User: A tyrosine on one of the target's helices, with a broad ring and a hydrogen-bonding hydroxyl, marks the site I am looking at. The target is an HTH merR-type domain-containing protein from Chloroflexota, possibly just one domain of it, and the binder is a 94-residue minibinder.

Target: MKIQDVAARTKLSIHTLRYYEGLGLIVPVARAGNGHRIYSEYDVERIVFVSRLRAMGMPITTIQRYMQLAQQGDATVTERLQILERHEVVVMQHLQEFQNHLALIRRKIAHYRELFHANLMAEDDVEEPTAPIGTVET

Starting binder: SIVARLRARVAELKAKQAVVEDPMEPVAEDSQKVLRAYEKALKAKKTKDKEAEIASLANQLDENFDVLMALQKILMPYQDKIDEIEDEISELLN

A model of the two together, with the target as the first chain:
């Protein structure tokens, strides 16, 4: 398929696809007799995978190494597994951080929902909320 | 005519798209220079200064990549709209 088809499939600009190739994040792409780049389904899968690895926060140099190893086939499976296992730890740490953030904001929401219900039940009550935002529960 | 107005709109969108694309080229060129420097540093004798250089170059690659992806996110609406209008022109001419 041509670079325009890959751009549509991957939702990446043609400039970004050339950038990926220039950084060695994808295997050198075959060229037609007219010099145009020809992409396979395998190339599309690798391009999508590179984008996903970066979205997970994997360093570009680590992605480059991974893709170089993948190009060598099954002989490098152990090293590629180790790269992924090391990054899994990083992703799990980020997941835990976001879970902690979610728990915090849920406690804040519950607190303000309780104050809202208390204000509805007490029409004459004009007291301000008793708990400042960002206190002990953080 | 309708087609003429649509073609003028495509030209306008392409001009706006080019403004976003212009900074992408220098970022991509710098990334290749940084990558070459990174590869040279990996081959050099390992010292604390060289390890710091390697880490700095790797971070520069990450930053450049993220800048380029941010520019791409700005581009996508222009490209999507251009494609939509060009399809409409094709429908009108068939």
């Amino acid at each position: 398929m041509k670079i325009q088809d890959v751009a549509a499939r991957t939702k990446l600009s043609i400039h970004t696809l050339r950038y990926y190739e220039g950084l060695g994040l994808i295997v050198p792409v075959a060229r037609a007799g007219n010099g145009h780049r020809i992409y396979s389904e395998y190339d599309v899968e690798r391009i999508v995978f590179v984008s996903r690895l970066r979205a997970m926060g994997m360093p570009i140099t680590t992605i480059q190494r991974y893709m170089q190893l993948a190009q060598q086939g099954d002989a490098t499976v152990t090293e590629r597994l180790q790269i992924l296992e090391r990054h899994e730890v990083v992703v799990m740490q980020h997941l835990q951080e976001f879970q902690n953030h979610l728990a915090l904001i849920r406690r804040k929401i519950a607190h303000y929902r309780e104050l809202f219900h208390a204000n509805l039940m007490a029409e004459d009550d004009v007291e301000e909320p008793t708990a400042p935002i960002g206190t002990v529960e953080t | 005519s309708i087609v003429a107005r649509l073609r003028a709109r495509v030209a306008e969108l392409k001009a706006k798209q080019a403004v976003v694309e212009d900074p992408m080229e220098p970022v991509a060129e710098d990334s290749q220079k940084v990558l070459r420097a990174y590869e040279k540093a990996l081959k050099a004798k390992k010292t604390k200064d060289k390890e710091a250089e390697i880490a700095s170059l790797a971070n520069q690659l990450d930053e450049n990549f993220d800048v380029l992806m941010a520019l791409q996110k700005i581009l996508m609406p222009y490209q999507d709209k251009i494609d939509e209008i060009e399809d409409e022109i094709s429908e009108l001419l068939n």

How do they meet?

Reply: All structures and outcomes here come from computation, not measurement. That tyrosine is the target's Tyr19, flanked by Ala28 and Ser31 from the binder's first helix and Phe65 and Leu68 from its second. Each variant is compared with the incumbent, the best design so far.

User: What does the mutation D62N do in the second helix?

Reply: It is far inferior by the score. The binder's Asp62 forms a salt bridge with the target's Arg54, rests against Pro59 and hydrogen bonds to the backbone of Ile60. With asparagine, no reliable binding arrangement is predicted. The size hardly changes, so the lost charge is the likely cause.

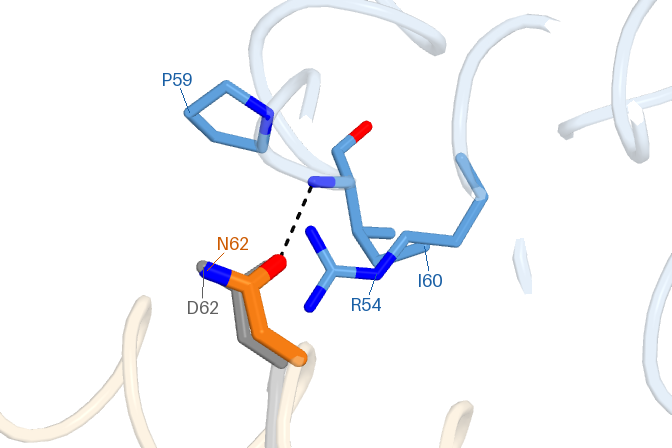
D62N beside the target's Arg54, Pro59 and Ile60, with the old side chain gray, the new one orange and target residues blue. In every panel, a dashed line is a polar contact in that particular model; the discussion ignores those that don't recur across predictions.

User: And D62Y?

Reply: This variant is also far inferior, and its placement on the target is uncertain. Tyrosine cannot replace the salt bridge to the target's Arg54, and it adds considerable bulk.

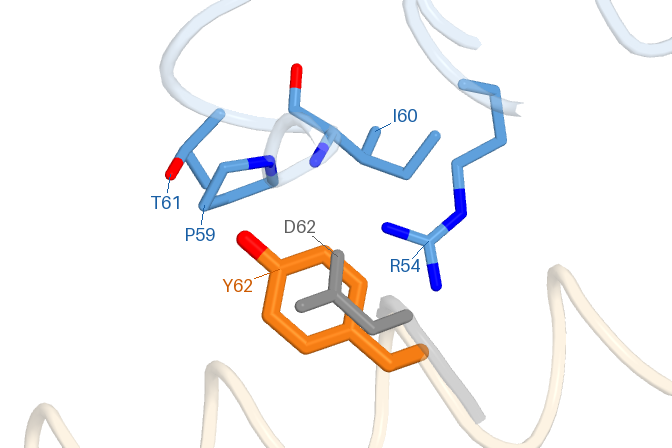
D62Y laid onto the earlier pose, near the target's Arg54, Pro59, Ile60 and Thr61.

User: What about Y38R with E39Q, in the first helix?

Reply: The pair is inferior by the score. The binder's Tyr38 lies against the target's Thr61, while Glu39 only grazes Gln64. The variant adopts another pose, where Arg38 has no lasting partner and Gln39 meets Ile133 in the target's tail. Either mutation could be responsible.

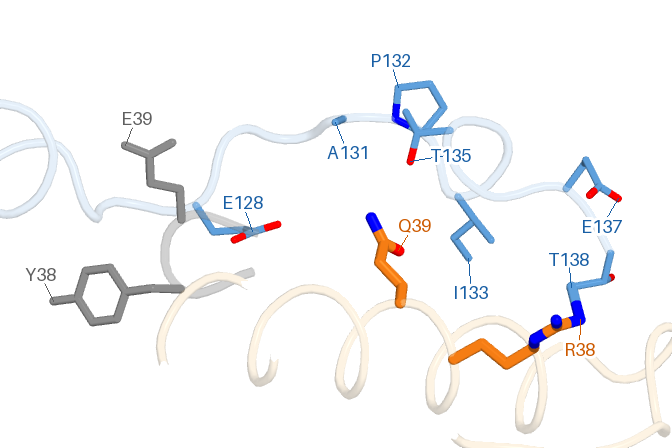
Y38R and E39Q, with the old binder laid onto the new pose near the target's Ala131, Pro132 and Ile133.

User: How does L75I fare?

Reply: The score is essentially level. The binder's Leu75 just brushes the target's Ser13, and isoleucine makes no consistent contact, so there is little to lose. The starting design remains the incumbent.

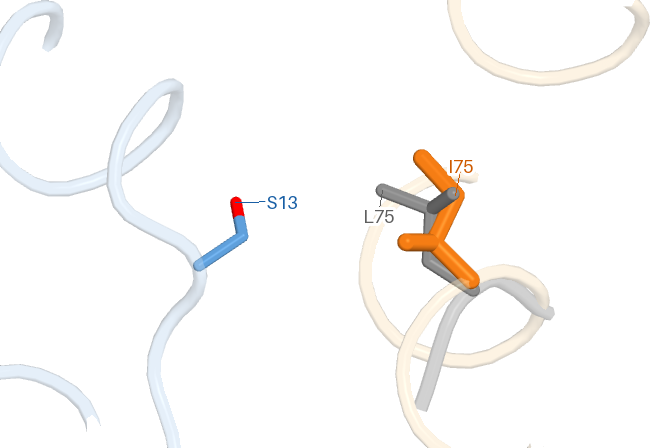
L75I near the target's Ser13.

User: What happens with L68Y?

Reply: It is superior by the score and becomes the incumbent. Like leucine, the binder's Tyr68 sits against the target's Thr16 and Tyr19, but it also hydrogen bonds to the backbone of His15 and Thr16. Adding a polar anchor while keeping the nonpolar contact plausibly explains the gain. Nearby, the binder's Phe65 gives up its backbone hydrogen bond to Tyr19 but reaches Leu23, and Met69 reaches the target's Tyr20.

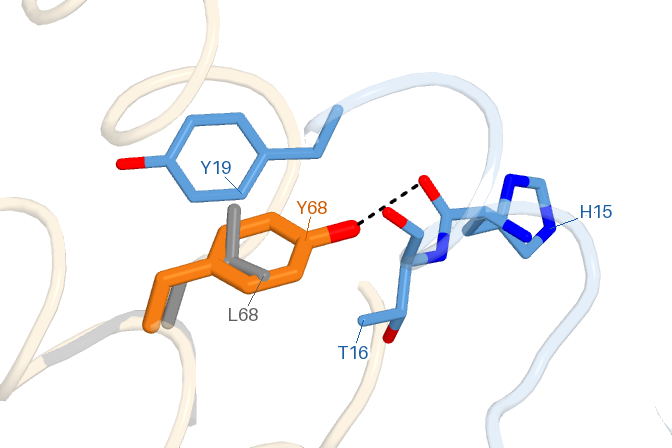
L68Y with the target's His15, Thr16 and Tyr19.

User: Suppose A28L and M69Q go onto that design.

Reply: The result is far inferior. The binder's Leu28 still touches the target's Tyr19, but Gln69 loses methionine's hold on Thr16 and Tyr20. The binder's Phe65 also leaves the target's Leu23 and Leu25. New contacts around the target's His15 and Ser13 evidently do not compensate, and this pair alone cannot apportion the blame.

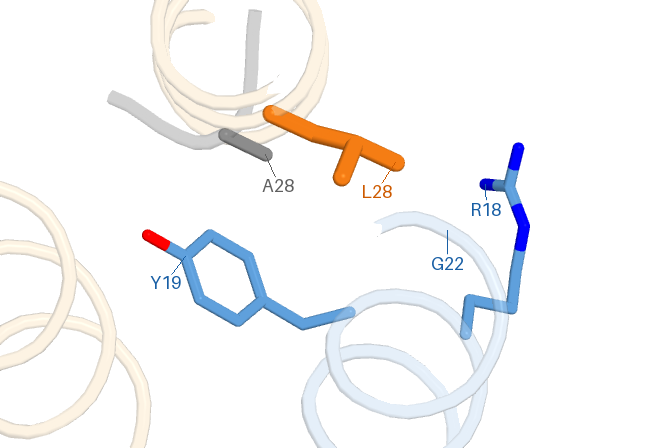
A28L beside the target's Arg18, Tyr19 and Gly22.

User: And Y38H by itself?

Reply: It ties, roughly, with the incumbent and is not kept. Histidine's ring meets the target's Thr61 as tyrosine's does, suggesting that a smaller ring suffices. The binder's Gln72 loses its hydrogen bond to the backbone of the target's Lys11 at no apparent cost.

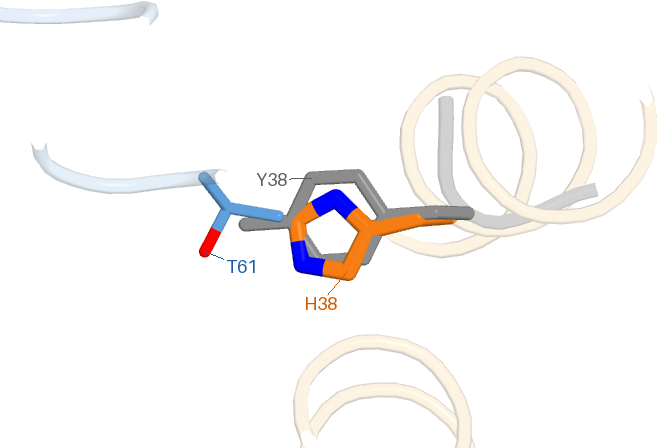
Y38H against the target's Thr61.

User: What comes of A28P with F65W?

Reply: By the score, they are far inferior. The binder's Phe65 normally nestles among the target's Tyr19, Tyr20, Leu23, Leu25, Arg54 and Ile60. Here the pose changes: Trp65 lands on the target's Ile109, and Pro28 has none of alanine's contact with Tyr19. Proline may distort the helix, tryptophan may overfill the pocket, or both.

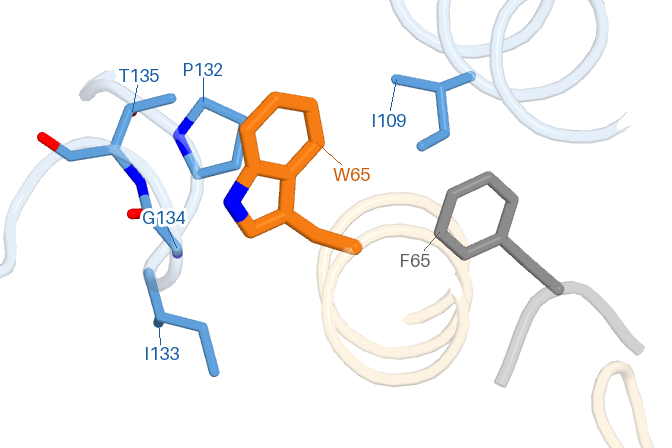
F65W, with the old binder laid onto the new pose near the target's Ile109, Pro132 and Ile133.

User: How about Y38P with Y68K?

Reply: That combination is far inferior too, with no dependable pose. It removes the binder rings that meet the target's Thr61 on one side and Thr16 and Tyr19 on the other. Proline also lacks the backbone hydrogen a helix uses, so several causes are possible.

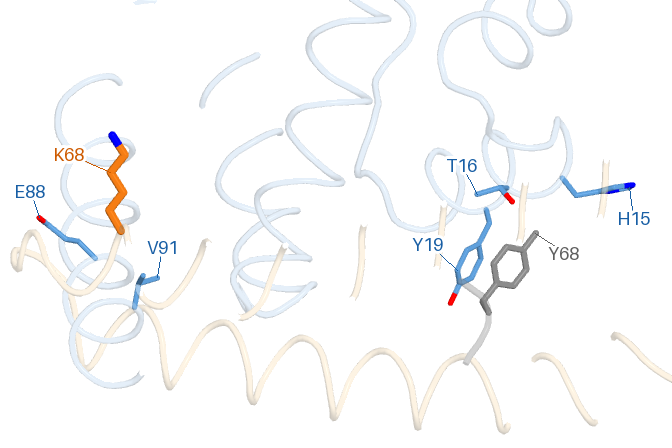
Y68K laid onto the earlier pose, near the target's His15, Thr16 and Tyr19.

User: What does A28L do alone?

Reply: Even alone, it is far inferior by the score. Leucine keeps alanine's contact with the target's Tyr19, but the second helix suffers: Phe65 loses the target's Leu25, Met69 loses Tyr20, and Tyr68 loses its hydrogen bond to Thr16. The binder's Glu25 gains a salt bridge with the target's Arg18, without rescuing it. The larger side chain probably shifts how the binder sits, and it could account for the earlier loss alongside M69Q.

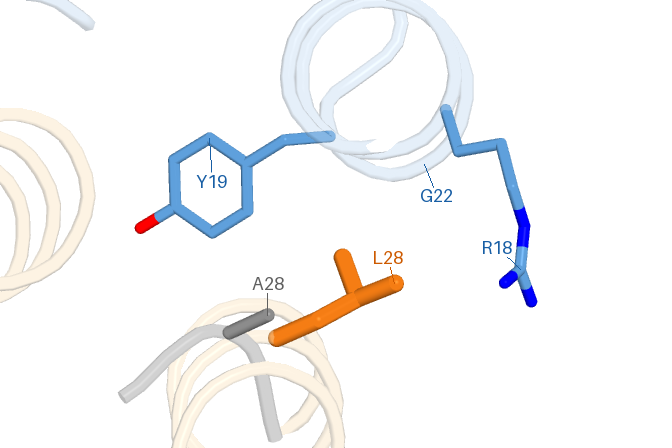
A28L alone, beside the target's Arg18, Tyr19 and Gly22.

User: And A28K together with Y68G?

Reply: The score puts this variant far below the incumbent. The binder's Lys28 touches the target's Tyr19, but Gly68 has no side chain to replace tyrosine's ring and hydrogen bonds. The binder's Phe65 again slips off the target's Leu25. Both crowding at 28 and a gap at 68 are plausible causes.

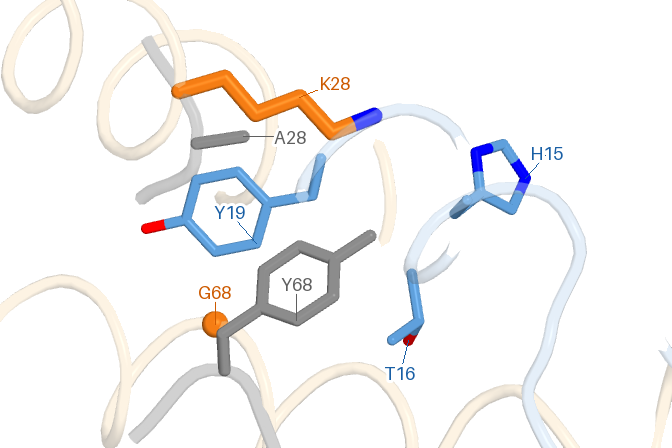
A28K and Y68G around the target's His15, Thr16 and Tyr19.

User: Where does L35I with Y38V stand?

Reply: It is inferior by the score. The binder's Ile35 preserves leucine's contact with the target's Leu23, but Val38 no longer holds Thr61, and Tyr68 loses its hydrogen bond to the target's Thr16. Both new residues branch close to the backbone, which suits helices poorly, though their effects cannot be separated.

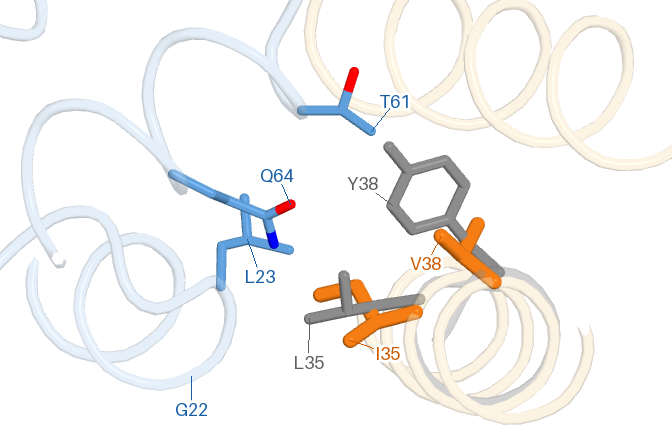
L35I and Y38V near the target's Gly22, Leu23, Thr61 and Gln64.

User: What about L35F?

Reply: It is neither superior nor inferior to any real degree. The binder's Phe35 keeps the target's Leu23 and extends to Gln64, while Phe65 loses Leu23. Those changes may offset each other, and the incumbent stays.

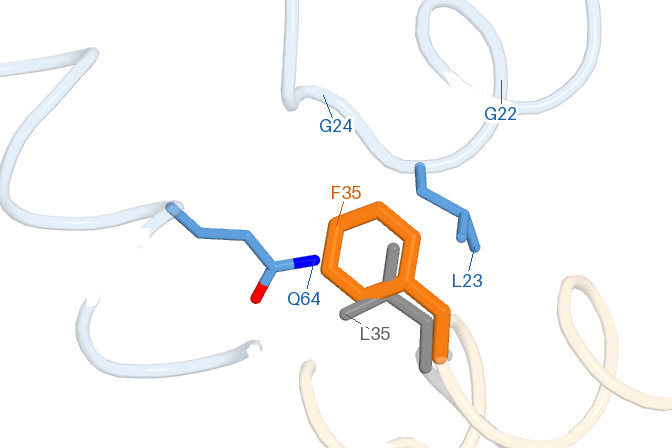
L35F near the target's Gly22, Leu23, Gly24 and Gln64.

User: What is the effect of F65E?

Reply: Glutamate is inferior by the score. It forms a salt bridge with the target's Arg54 and a hydrogen bond to Tyr20, but gives up phenylalanine's contacts with Leu23 and Leu25. The binder's Tyr68 also loses its hydrogen bond to the target's Thr16. Moving a charge out of water into a largely nonpolar pocket probably costs more than the new bonds repay.

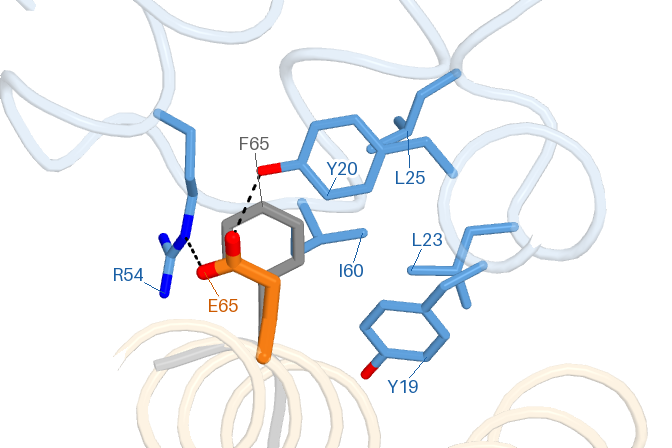
F65E among the target's Tyr19, Tyr20, Leu23, Leu25, Arg54 and Ile60.

User: And L35N with L75Y?

Reply: Together they are superior by the score, and both join Tyr68 in the new incumbent. The binder's Asn35 stays against the target's Leu23 and adds a hydrogen bond to Gln64. Its Tyr75 settles against the target's Ser13, which leucine only skims, while its Gln32 loses the target's Gly22. Either new contact could help, since neither mutation appears alone.

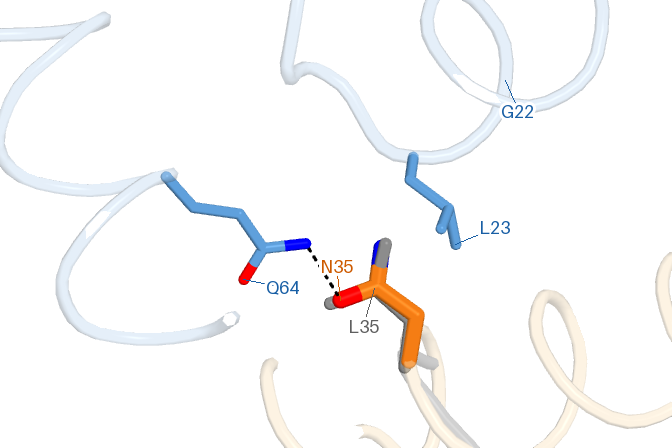
L35N near the target's Gly22, Leu23 and Gln64.

User: What does A15G do in the binder's first helix?

Reply: The score hardly moves, so it is not adopted. Neither alanine nor glycine engages the target there. The binder's Gln32 regains the target's Gly22 and hydrogen bonds to its backbone, with no visible benefit.

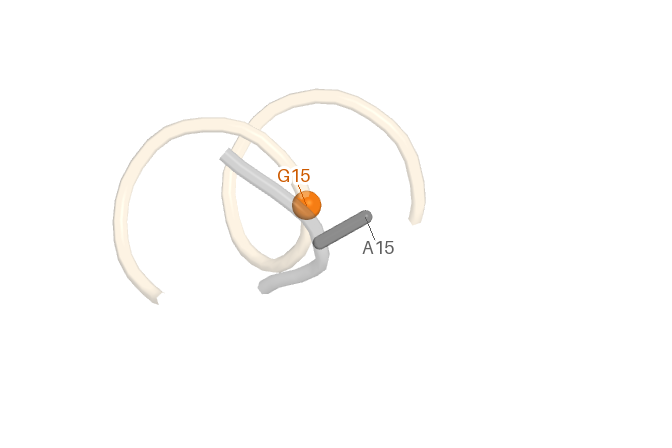
A15G, with no target residue close enough to draw.

User: How does D62E compare?

Reply: It is about equal by the score, and Asp62 stays. Glutamate preserves the salt bridge to the target's Arg54, the contact with Pro59 and the hydrogen bond to Ile60's backbone. Set beside asparagine and tyrosine, this suggests that negative charge matters more than exact length.

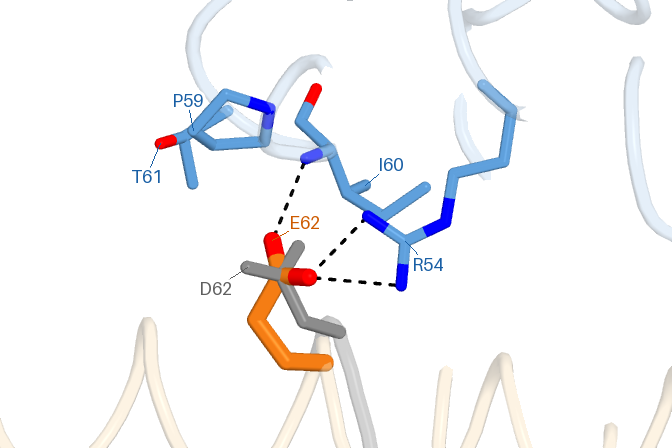
D62E near the target's Arg54, Pro59, Ile60 and Thr61.

User: And I2E with D83N?

Reply: They leave the score much as it is and are not kept. Neither binder position has a stable contact with the target before or after, which fits the result.

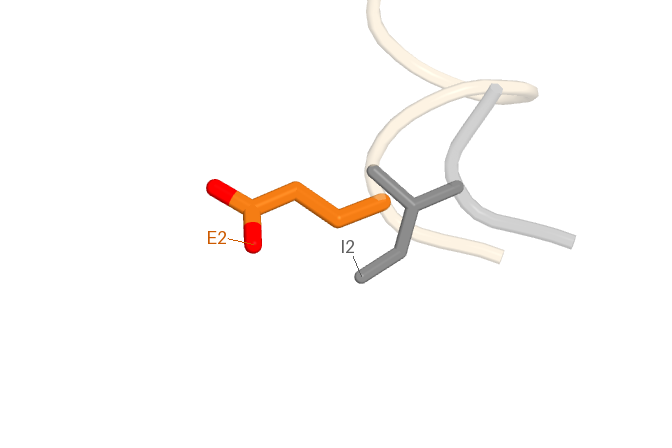
I2E, with no target residue near enough to draw.

User: Which design is best overall?

Reply: The one carrying L68Y, L35N and L75Y. It is far superior to the start by the score, and its interface is predicted with confidence.

Final binder: SIVARLRARVAELKAKQAVVEDPMEPVAEDSQKVNRAYEKALKAKKTKDKEAEIASLANQLDENFDVYMALQKIYMPYQDKIDEIEDEISELLN

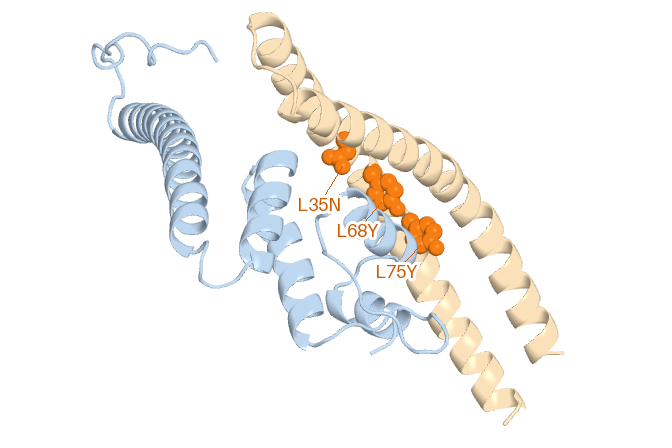
The final complex, with the target pale blue, the binder pale orange and side chains that differ from the start as orange spheres.

User: So what does this target want from a binder?

Reply: The predictions favor an acidic residue at binder position 62, aspartate or glutamate, facing the target's Arg54. They favor phenylalanine at 65, in the pocket lined by the target's Tyr19, Tyr20, Leu25 and Ile60. At 68 they prefer tyrosine, which covers Thr16 and Tyr19 while hydrogen bonding to the target's backbone. Position 28, against Tyr19, appears to need a side chain as small as alanine.

The edges look more tolerant. Tyrosine or histidine serves at binder position 38, beside the target's Thr61. Asn35 and Tyr75 are favored as a pair, reaching the target's Gln64 and Ser13.

The predictions argue against removing the charge at 62, placing a charge at 65 or enlarging 28. Variants that introduce helix prolines or strip away Tyr68 also fare badly, though always with a second mutation. An added salt bridge is no guarantee of better predicted binding when the nonpolar contacts around Phe65 are lost in exchange.